# Mutations in an antibody Fv against flagellar protein FlbD

The antibody Fv covered a surface of short strands, their adjoining loops and the edge of a helix on flagellar protein FlbD from Actinomycetes. This patch mixed aliphatic side chains with serines, threonines and charged residues. All structures and effects on binding described here were computed, not measured.

Target sequence, possibly a single domain: MITLTRLSGSAFVLNSDLIERIDCTPDTVITLIDGKKYVVSESLETIVDAVRDYRSQVVAFGSQIAEAPPPPLRSARGNEPEHASSERSNLVPLARPHGEC

Starting Fv: VH: EVQLVQSGAEVKKPGASVKVSCKASGYTFTTYWGHWVRQAPGQGLEWIGGIWIGEGNTKYRRKFQGRVTMTADTSTSTVYMELSSLRSEDTAVYYCTRLGDSDDYGGLEYWGQGTLVTVSS VL: DVQVTQSPSSLSASVGDRVTITCRSSQSIEDDDLENSLSWYLHKPGKAPQLLIYGISNRASGVPDRFSGSGSGTDFTLTISSLQPEDFATYYCLQQYLTRYTFGQGTKVEIK

Structure prediction before any mutation:
Amino acid sequence: MITLTRLSGSAFVLNSDLIERIDCTPDTVITLIDGKKYVVSESLETIVDAVRDYRSQVVAFGSQIAEAPPPPLRSARGNEPEHASSERSNLVPLARPHGEC
Amino acid sequence: EVQLVQSGAEVKKPGASVKVSCKASGYTFTTYWGHWVRQAPGQGLEWIGGIWIGEGNTKYRRKFQGRVTMTADTSTSTVYMELSSLRSEDTAVYYCTRLGDSDDYGGLEYWGQGTLVTVSS
Amino acid sequence: DVQVTQSPSSLSASVGDRVTITCRSSQSIEDDDLENSLSWYLHKPGKAPQLLIYGISNRASGVPDRFSGSGSGTDFTLTISSLQPEDFATYYCLQQYLTRYTFGQGTKVEIK
């Protein structure tokens, strides 16, 4: 998830995993895998950096969690891990994209 | 409330440069584009370009490319437009302006008071 | 660059008349989530331009109900349903296409 800015100045959060391509000719246009398009104020390079920083922080934080003591065993009848330490879809801290909200 | 306050009138000779300032208040300066529009005497409105304060990236109308430079100072919430190699045709009132806060399209809702730039020999 | 043509370039009308100004763009305003649209402005000598209509048909805050906008594709219209003395001004359309902004040449409305 990265924070981006519309041309109006309003902020929004985009699921960066859905980005198919980014064009800058010279407008910065993000195309998602379903063909939906967003025009944003950020430069192409800023978006690339934000996505890299997000993914890097996911990996770094996942490594820190893996070094933590194992979570206590639950003795309850719903014995699923409750959102603990899954890197596949559930990031405990939100990665910080470039830009502020 | 949103306010845009511009610098005072300027008189310049052909070939000189002018730098007009626009001090912003009443909103989060860094999230918005600052736009510049001019009107020469007896002419219509003309968009010059804009700067996104967040990164300082700029978009200029092609006829001004190479003569215009837009900058911002986040510490003073001020946008600048510098126009070089001035000609008599650059005599105009210059406005800074900002889009409204619509989620779709806001239009240029907020305007500075205008700055008269006169280019004469 | 997108070209935007207004018509008429000027008109004369009486108080109470219905006035129609048109704006034609060389680039269609068809988008899903792109920031492409058309807006209308009123400009009087010695004052900054005033936003009347944004997003083709939305009145800006404080704009009287007599102002309305319509259109699609390349053709757009500003209508003043009952002209008032304070409506003497020059009117401009503005097309935003992505980060590019193009004004029409203006329409001067003169009150008799």

Binder residues are marked HC (heavy chain) or LC (light chain) and are numbered sequentially along each chain, not by an antibody scheme. Residues without a chain label belong to the target.

At the start, HC Y32 and HC W33 lay against the target's L7–G9 stretch, while CDR-H2 met the S41–S43 loop and T46. CDR-L3 covered L7, D27 and V39, and CDR-L1 reached R6, L7, K36, K37 and V39. Each variant was made from the best design so far, called the working design, and compared with it.

## HC L99→P

The first variant put proline in place of HC L99, a CDR-H3 residue that rested against target S8. The modelled interface deteriorated sharply, and the Fv could no longer be placed reliably on the target. Proline restricts the backbone and removes an amide hydrogen, so it may have distorted the base of the loop. The leucine was kept.

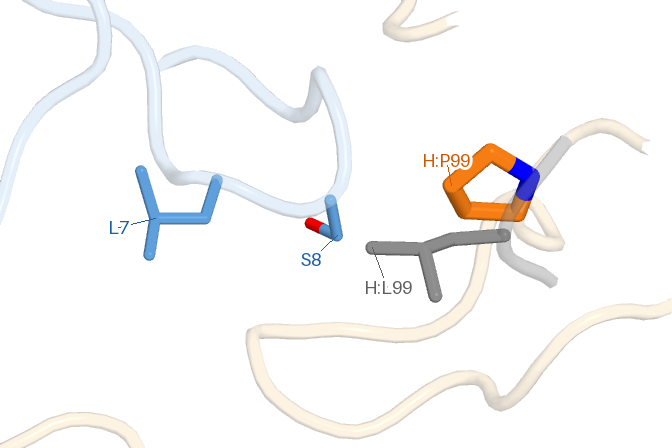
HC L99→P is shown with the old side chain in gray, the new one in orange and target L7 and S8 in blue. These views use one predicted model apiece and draw its polar contacts as dashes; a bond that most other predictions lack is treated as absent in the text.

## HC W52→F, HC Y105→G and LC L98→F

This variant changed HC W52 and LC L98 to phenylalanine and HC Y105 to glycine. The tryptophan in CDR-H2 had contacted target T5, S41 and E42, and the leucine in CDR-L3 had met D27 and V39. The tyrosine in CDR-H3 had no consistent partner.

Together the mutations made the modelled interface deteriorate, and the variant was dropped. Both phenylalanines kept their predecessors' partners and the glycine stayed out of contact, but HC E55 stopped packing against T46. A rigid ring may have fitted less well at LC 98, although no single mutation could be blamed.

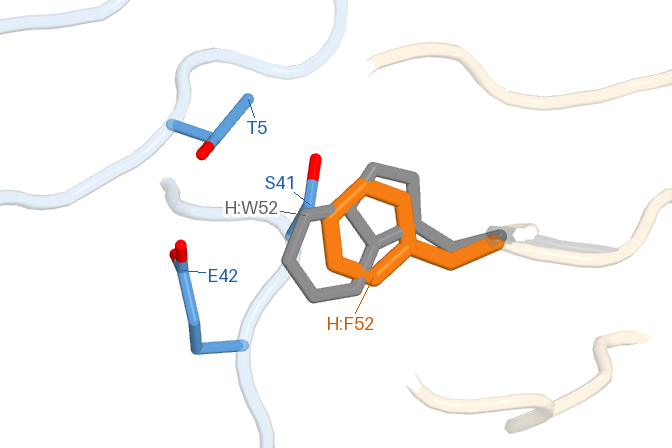
HC W52→F is shown beside target T5, S41 and E42.

## HC W33→Y

Tyrosine replaced HC W33 in CDR-H1, which lay against target L7 and S41 and formed a hydrogen bond with S41. The modelled interface deteriorated. Tyrosine only grazed the two residues, and the hydrogen bond was gone. Its smaller ring and differently placed donor probably could not reproduce the indole's combination of packing and bonding, so tryptophan stayed.

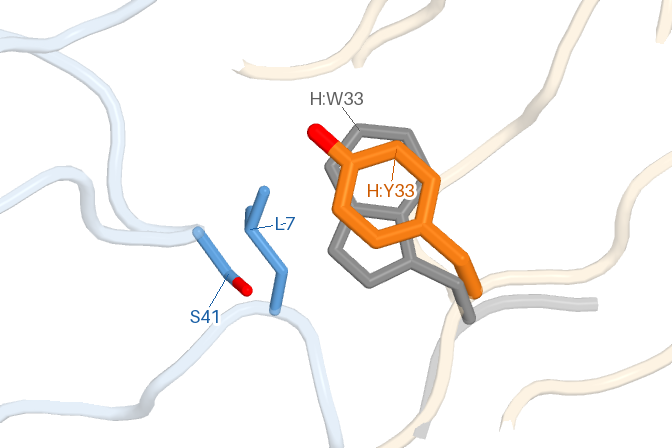
Target L7 and S41 are drawn next to HC W33→Y.

## LC L98→M

LC L98, in contact with target D27 and V39, became methionine. This mutation improved the modelled interface and entered the working design. Methionine kept both contacts and also reached V29. Its longer, unbranched side chain likely extended further across the hydrophobic surface of the two strand valines, which neither leucine nor phenylalanine had spanned.

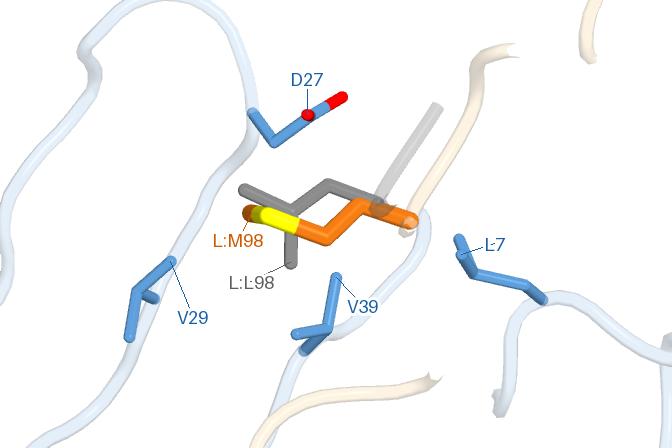
LC L98→M is shown among target L7, D27, V29 and V39.

## HC Y32→L, HC S102→T and LC L34→H

Leucine replaced HC Y32, which covered target S8 and G9, and threonine replaced HC S102, which brushed S8 from CDR-H3. Histidine went in at LC L34, a CDR-L1 residue with no stable contact in the current working design.

The modelled interface deteriorated, and none of the three was kept. HC L32 made only marginal contact with S8 and G9, HC T102 had no regular partner, and LC H34 skimmed V39. LC D33 gained packing against K37. Losing a flat ring over the small serine and glycine was a plausible cause, but that mutation was never tested alone.

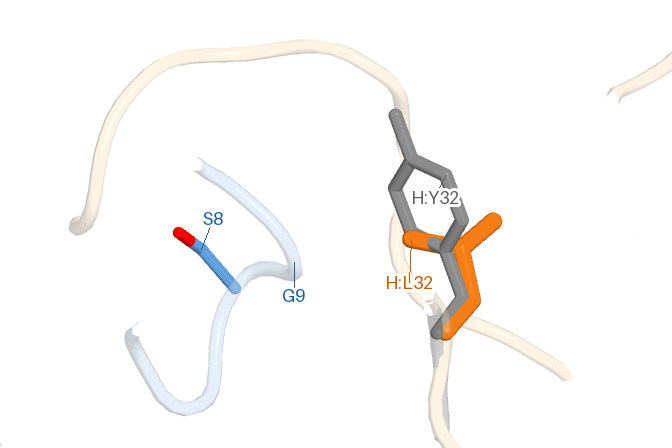
HC Y32→L appears with target S8 and G9.

## HC W33→L, HC G100→S and LC M98→V

Here HC W33, the partner of target L7 and S41, became leucine. HC G100, lightly touching S8, became serine, and LC M98, spanning D27, V29 and V39, became valine.

A large deterioration of the modelled interface followed, and the working design stood. No dependable arrangement of the complex emerged, so the new contacts were unknown. Shortening well-packed side chains on both chains at once may have removed too much contact surface.

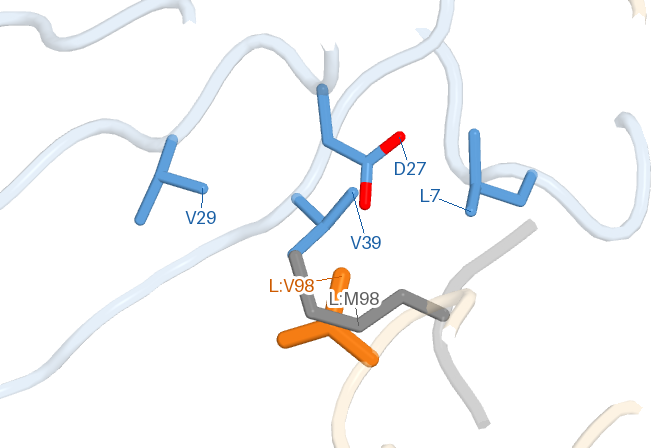
LC M98→V is drawn with target L7, D27, V29 and V39.

## HC T31→N

HC T31 in CDR-H1, which only just reached target T5 and G9, was changed to asparagine. The modelled interface was essentially unchanged. Asparagine made the same faint contacts, suggesting that this peripheral site accepted either small polar residue. The working design remained as it was.

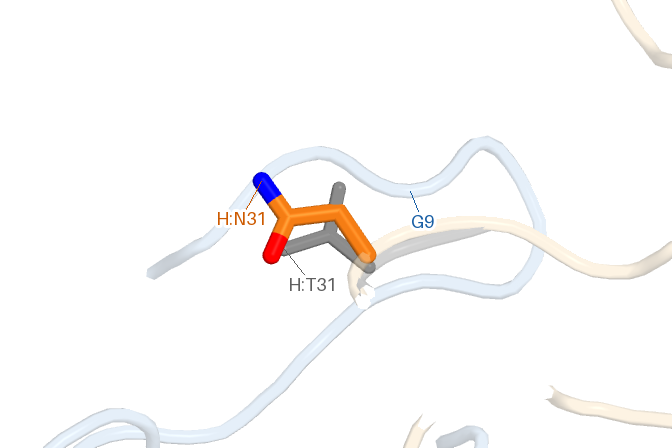
HC T31→N is shown near target G9, with the old binder superimposed on the new pose.

## HC W52→F, HC K59→M and HC Y105→G

The phenylalanine at HC 52 and the glycine at HC 105 were tried again, now with methionine replacing HC K59 in CDR-H2. The lysine had formed a hydrogen bond with the backbone of target P26. HC W52 had met T5, S41 and E42, while HC Y105 had no lasting contact.

The modelled interface improved, and all three mutations were carried forward. HC M59 packed against P26, HC F52 retained T5 and S41, and the glycine had no steady partner. Elsewhere, HC D103 gained a hydrogen bond to S10 and LC E35 one to the L7 backbone, while LC M98 lost V39. Nonpolar contact with the proline ring may have helped, though this variant alone could not separate the mutations.

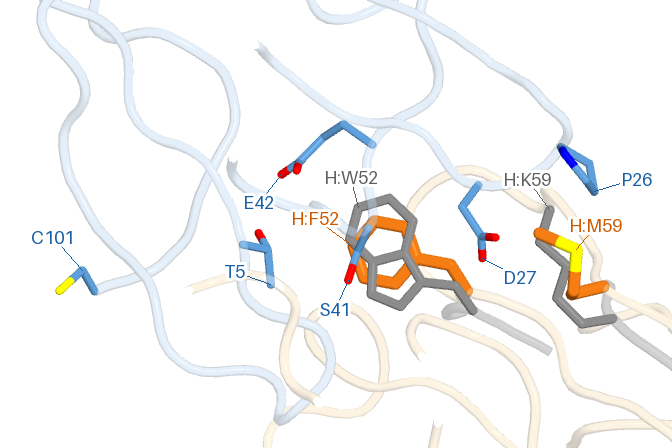
HC W52→F and HC K59→M are shown with target residues including T5, P26, D27, S41 and E42.

## HC M59→K

HC M59, resting on target P26, was returned to lysine with no other mutation. On reversion, the modelled interface deteriorated. Lysine restored the hydrogen bond to the P26 backbone, and LC M98 regained V39, but these did not compensate.

This comparison isolated a benefit of methionine, which was retained. Covering the proline was probably worth more than a hydrogen bond from a charged group that water could solvate just as well.

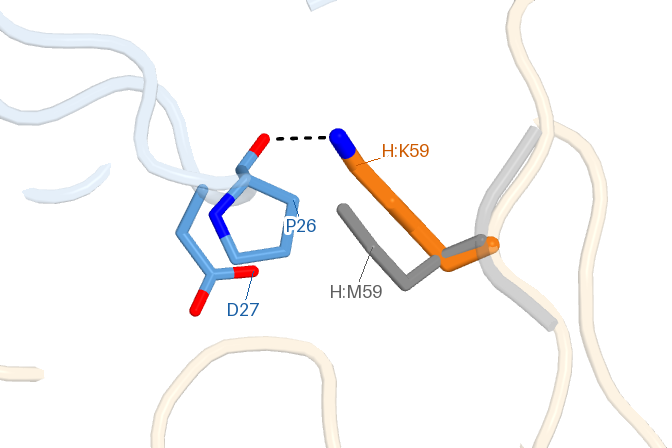
HC M59→K is shown beside target P26 and D27.

## LC L34→R

Arginine replaced LC L34, which in this working design leaned against target K37. The modelled interface deteriorated markedly, so leucine stayed. The arginine sat close to target R6, and LC E35 lost its hydrogen bond to the L7 backbone. Repulsion between the positive charges likely outweighed the packing gained by HC L99 on S8 and LC M98 on V39.

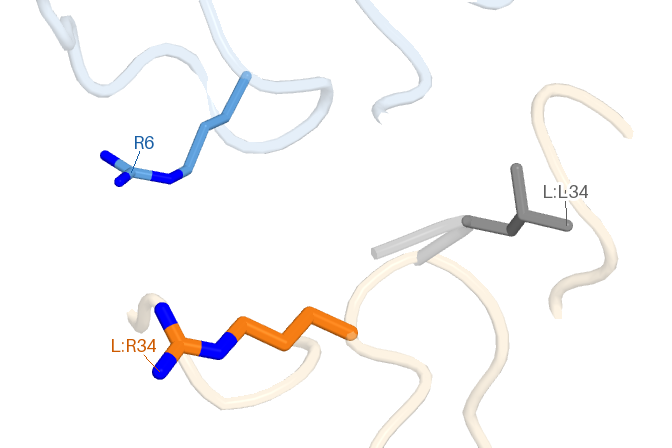
LC L34→R is shown with target R6, the old binder being overlaid on the new pose.

## HC F52→R, HC M59→V and LC D33→T

This variant put arginine at HC F52, valine at HC M59 and threonine at LC D33. The phenylalanine had contacted target T5 and S41, the methionine P26, and the CDR-L1 aspartate Y38.

The modelled interface deteriorated severely, and the variant was discarded. Its placement was too uncertain for contacts to be read. Exchanging a ring for a charge and shortening the methionine could both have undermined CDR-H2 packing, but the individual effects remained unresolved.

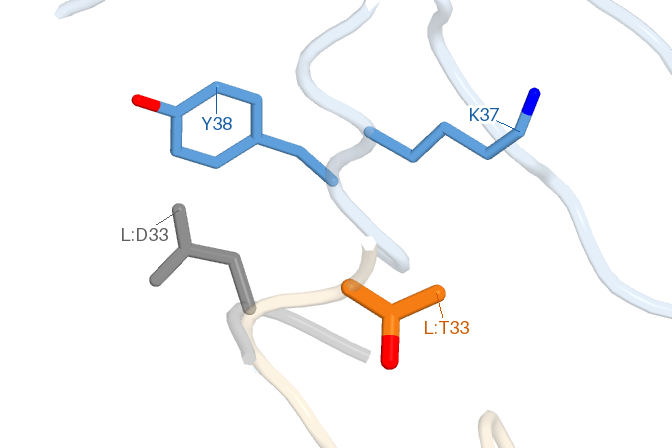
LC D33→T is drawn alongside target K37 and Y38.

## HC G54→N

HC G54 in CDR-H2 had no persistent contact with the target and was mutated to asparagine. The modelled interface stayed about level, and the mutation was not adopted. Asparagine found no partner either, although HC D103 formed a salt bridge with R6. The site apparently had room for a side chain, but this short, neutral one did not engage the target.

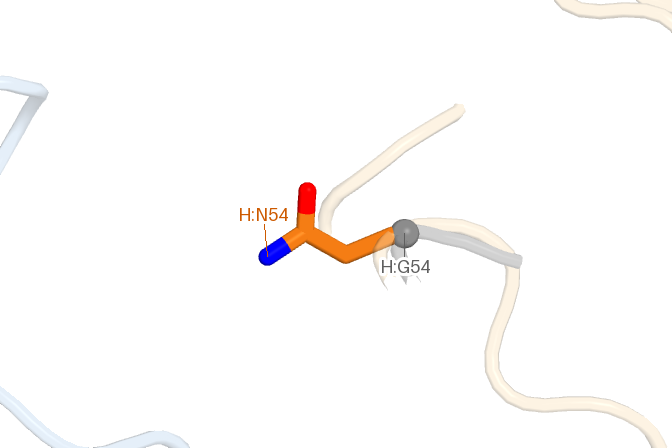
HC G54→N is shown with no target residue near enough to be drawn.

## HC T31→N, HC G54→R and HC N57→R

Asparagine at HC 31 was combined with arginines at HC 54 and HC 57 in CDR-H2. Previously, HC T31 had grazed target T5 and G9, HC G54 had lacked a partner, and HC N57 had formed a hydrogen bond with the S41 backbone.

With these mutations the modelled interface improved, and the variant became the working design. HC R54 made a salt bridge with E42 and a hydrogen bond to T5. HC R57 kept the S41 backbone bond, added bonds to T28 and the P26 backbone, and lay along E42 and S43. HC N31 remained peripheral. LC M98 recovered V39, while LC E35 lost its bond to the L7 backbone.

Since HC T31→N alone had made little difference earlier, the arginines were the likelier source of the gain, though neither was isolated. Their length and positive charge plausibly suited the acidic E42 and the hydrogen-bond acceptors around it.

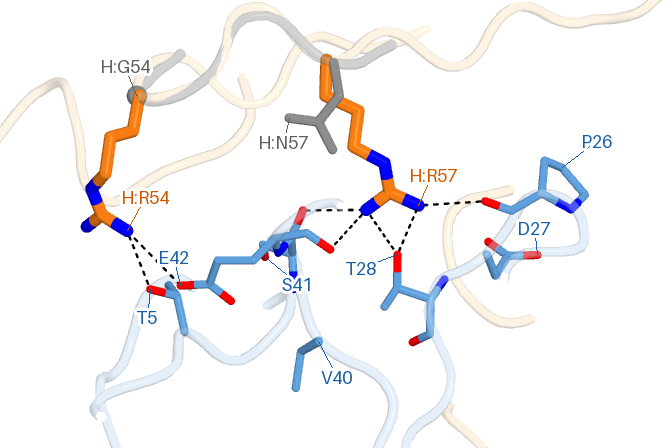
HC N57→R and HC G54→R are shown with target T5, P26, D27, T28, V40, S41 and E42.

## LC Q96→R

LC Q96 in CDR-L3, in glancing contact with target L7, became arginine. No appreciable change in the modelled interface resulted, and glutamine was kept. Arginine touched L7 just as lightly, and HC R57 ceased packing against E42. The added charge found no acidic partner on the target, which may explain why it brought no gain.

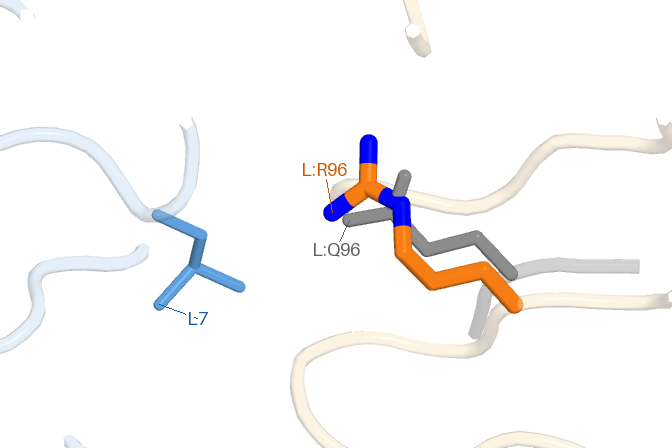
LC Q96→R appears next to target L7.

## HC N31→R, HC E55→K and HC D103→E

Arginine replaced HC N31, lysine replaced HC E55 and glutamate replaced HC D103. HC N31 had brushed target T5 and G9, and HC D103 had brushed R6 and S10. HC E55 in CDR-H2 had packed against E42 and T46, with hydrogen bonds to the S43 backbone and the S43 and T46 side chains.

The modelled interface deteriorated greatly, and the working design was left alone. HC R31 gained a hydrogen bond to the G9 backbone, but HC K55 scarcely reached T46 and HC E103 only skimmed S10. Lysine cannot accept hydrogen bonds as a carboxylate does, so loss of the HC E55 network was the most likely cause, although the other mutations may have contributed.

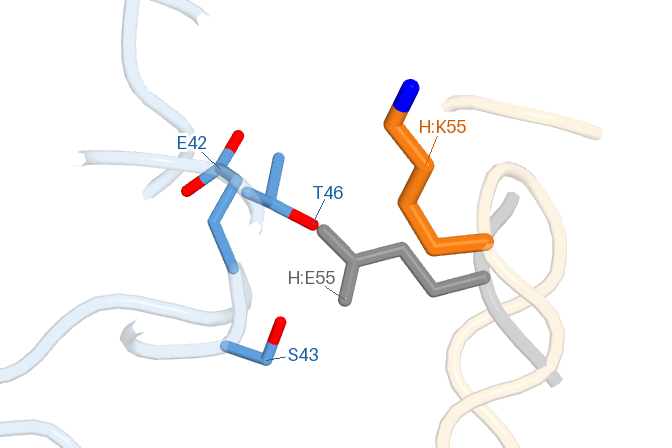
HC E55→K is shown with target E42, S43 and T46.

## HC F52→L, HC R57→L and LC M98→L

Leucine was introduced at three positions. HC F52 had contacted target T5, S41 and E42, HC R57 had linked P26 and T28 with the S41–S43 loop, and LC M98 had covered D27, V29 and V39.

The result was a steep deterioration of the modelled interface, with no trustworthy placement of the Fv, and the mutations were rejected. Leucine could not supply arginine's hydrogen bonds and had already fared worse than methionine at LC 98, so several losses probably added up.

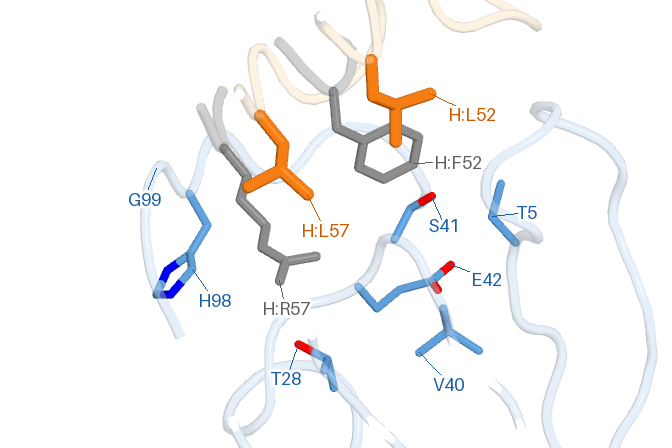
HC R57→L and HC F52→L are drawn with target residues including T5, T28, V40, S41 and E42.

## The final design

The best design carried HC T31→N, HC W52→F, HC G54→R, HC N57→R, HC K59→M, HC Y105→G and LC L98→M. Its modelled interface was greatly improved over the start and was predicted with confidence.

Final Fv: VH: EVQLVQSGAEVKKPGASVKVSCKASGYTFTNYWGHWVRQAPGQGLEWIGGIFIREGRTMYRRKFQGRVTMTADTSTSTVYMELSSLRSEDTAVYYCTRLGDSDDGGGLEYWGQGTLVTVSS VL: DVQVTQSPSSLSASVGDRVTITCRSSQSIEDDDLENSLSWYLHKPGKAPQLLIYGISNRASGVPDRFSGSGSGTDFTLTISSLQPEDFATYYCLQQYMTRYTFGQGTKVEIK

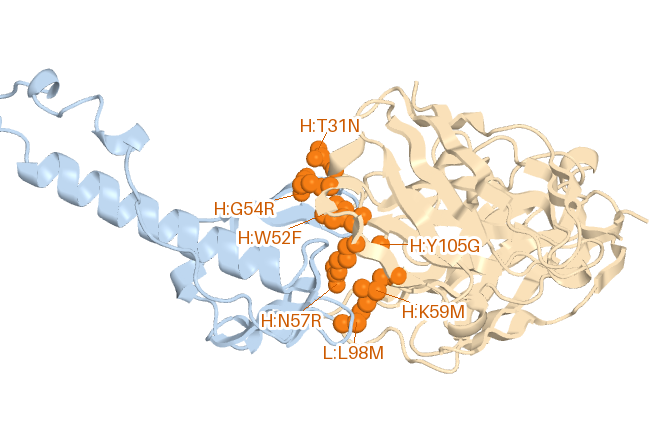
The whole final complex is shown with the target in pale blue, the binder in pale orange and the side chains that differ from the start as orange spheres.

## What FlbD wants from a binder

The predictions favored aromatic residues over the target's T5–G9 stretch and S41: tyrosine at HC 32, tryptophan at HC 33 and a ring at HC 52. They preferred flexible methionines on the nonpolar spots, with HC 59 against P26 and LC 98 reaching V29. LC T99, hydrogen-bonded to D27, and LC E35, against L7 and V39, also carried the interface but were never varied.

Around the S41–S43 loop, the favored arrangement used both charges. Glutamate at HC 55 accepted hydrogen bonds from S43 and T46, while arginines at HC 54 and HC 57 reached E42, threonine hydroxyls and the backbone.

The predictions argued against proline at HC 99, arginine at LC 34 near target R6, and a smaller side chain at HC 33. Evidence from combined mutations also discouraged reversing the charge at HC 55 or removing the rings at HC 32 and HC 52.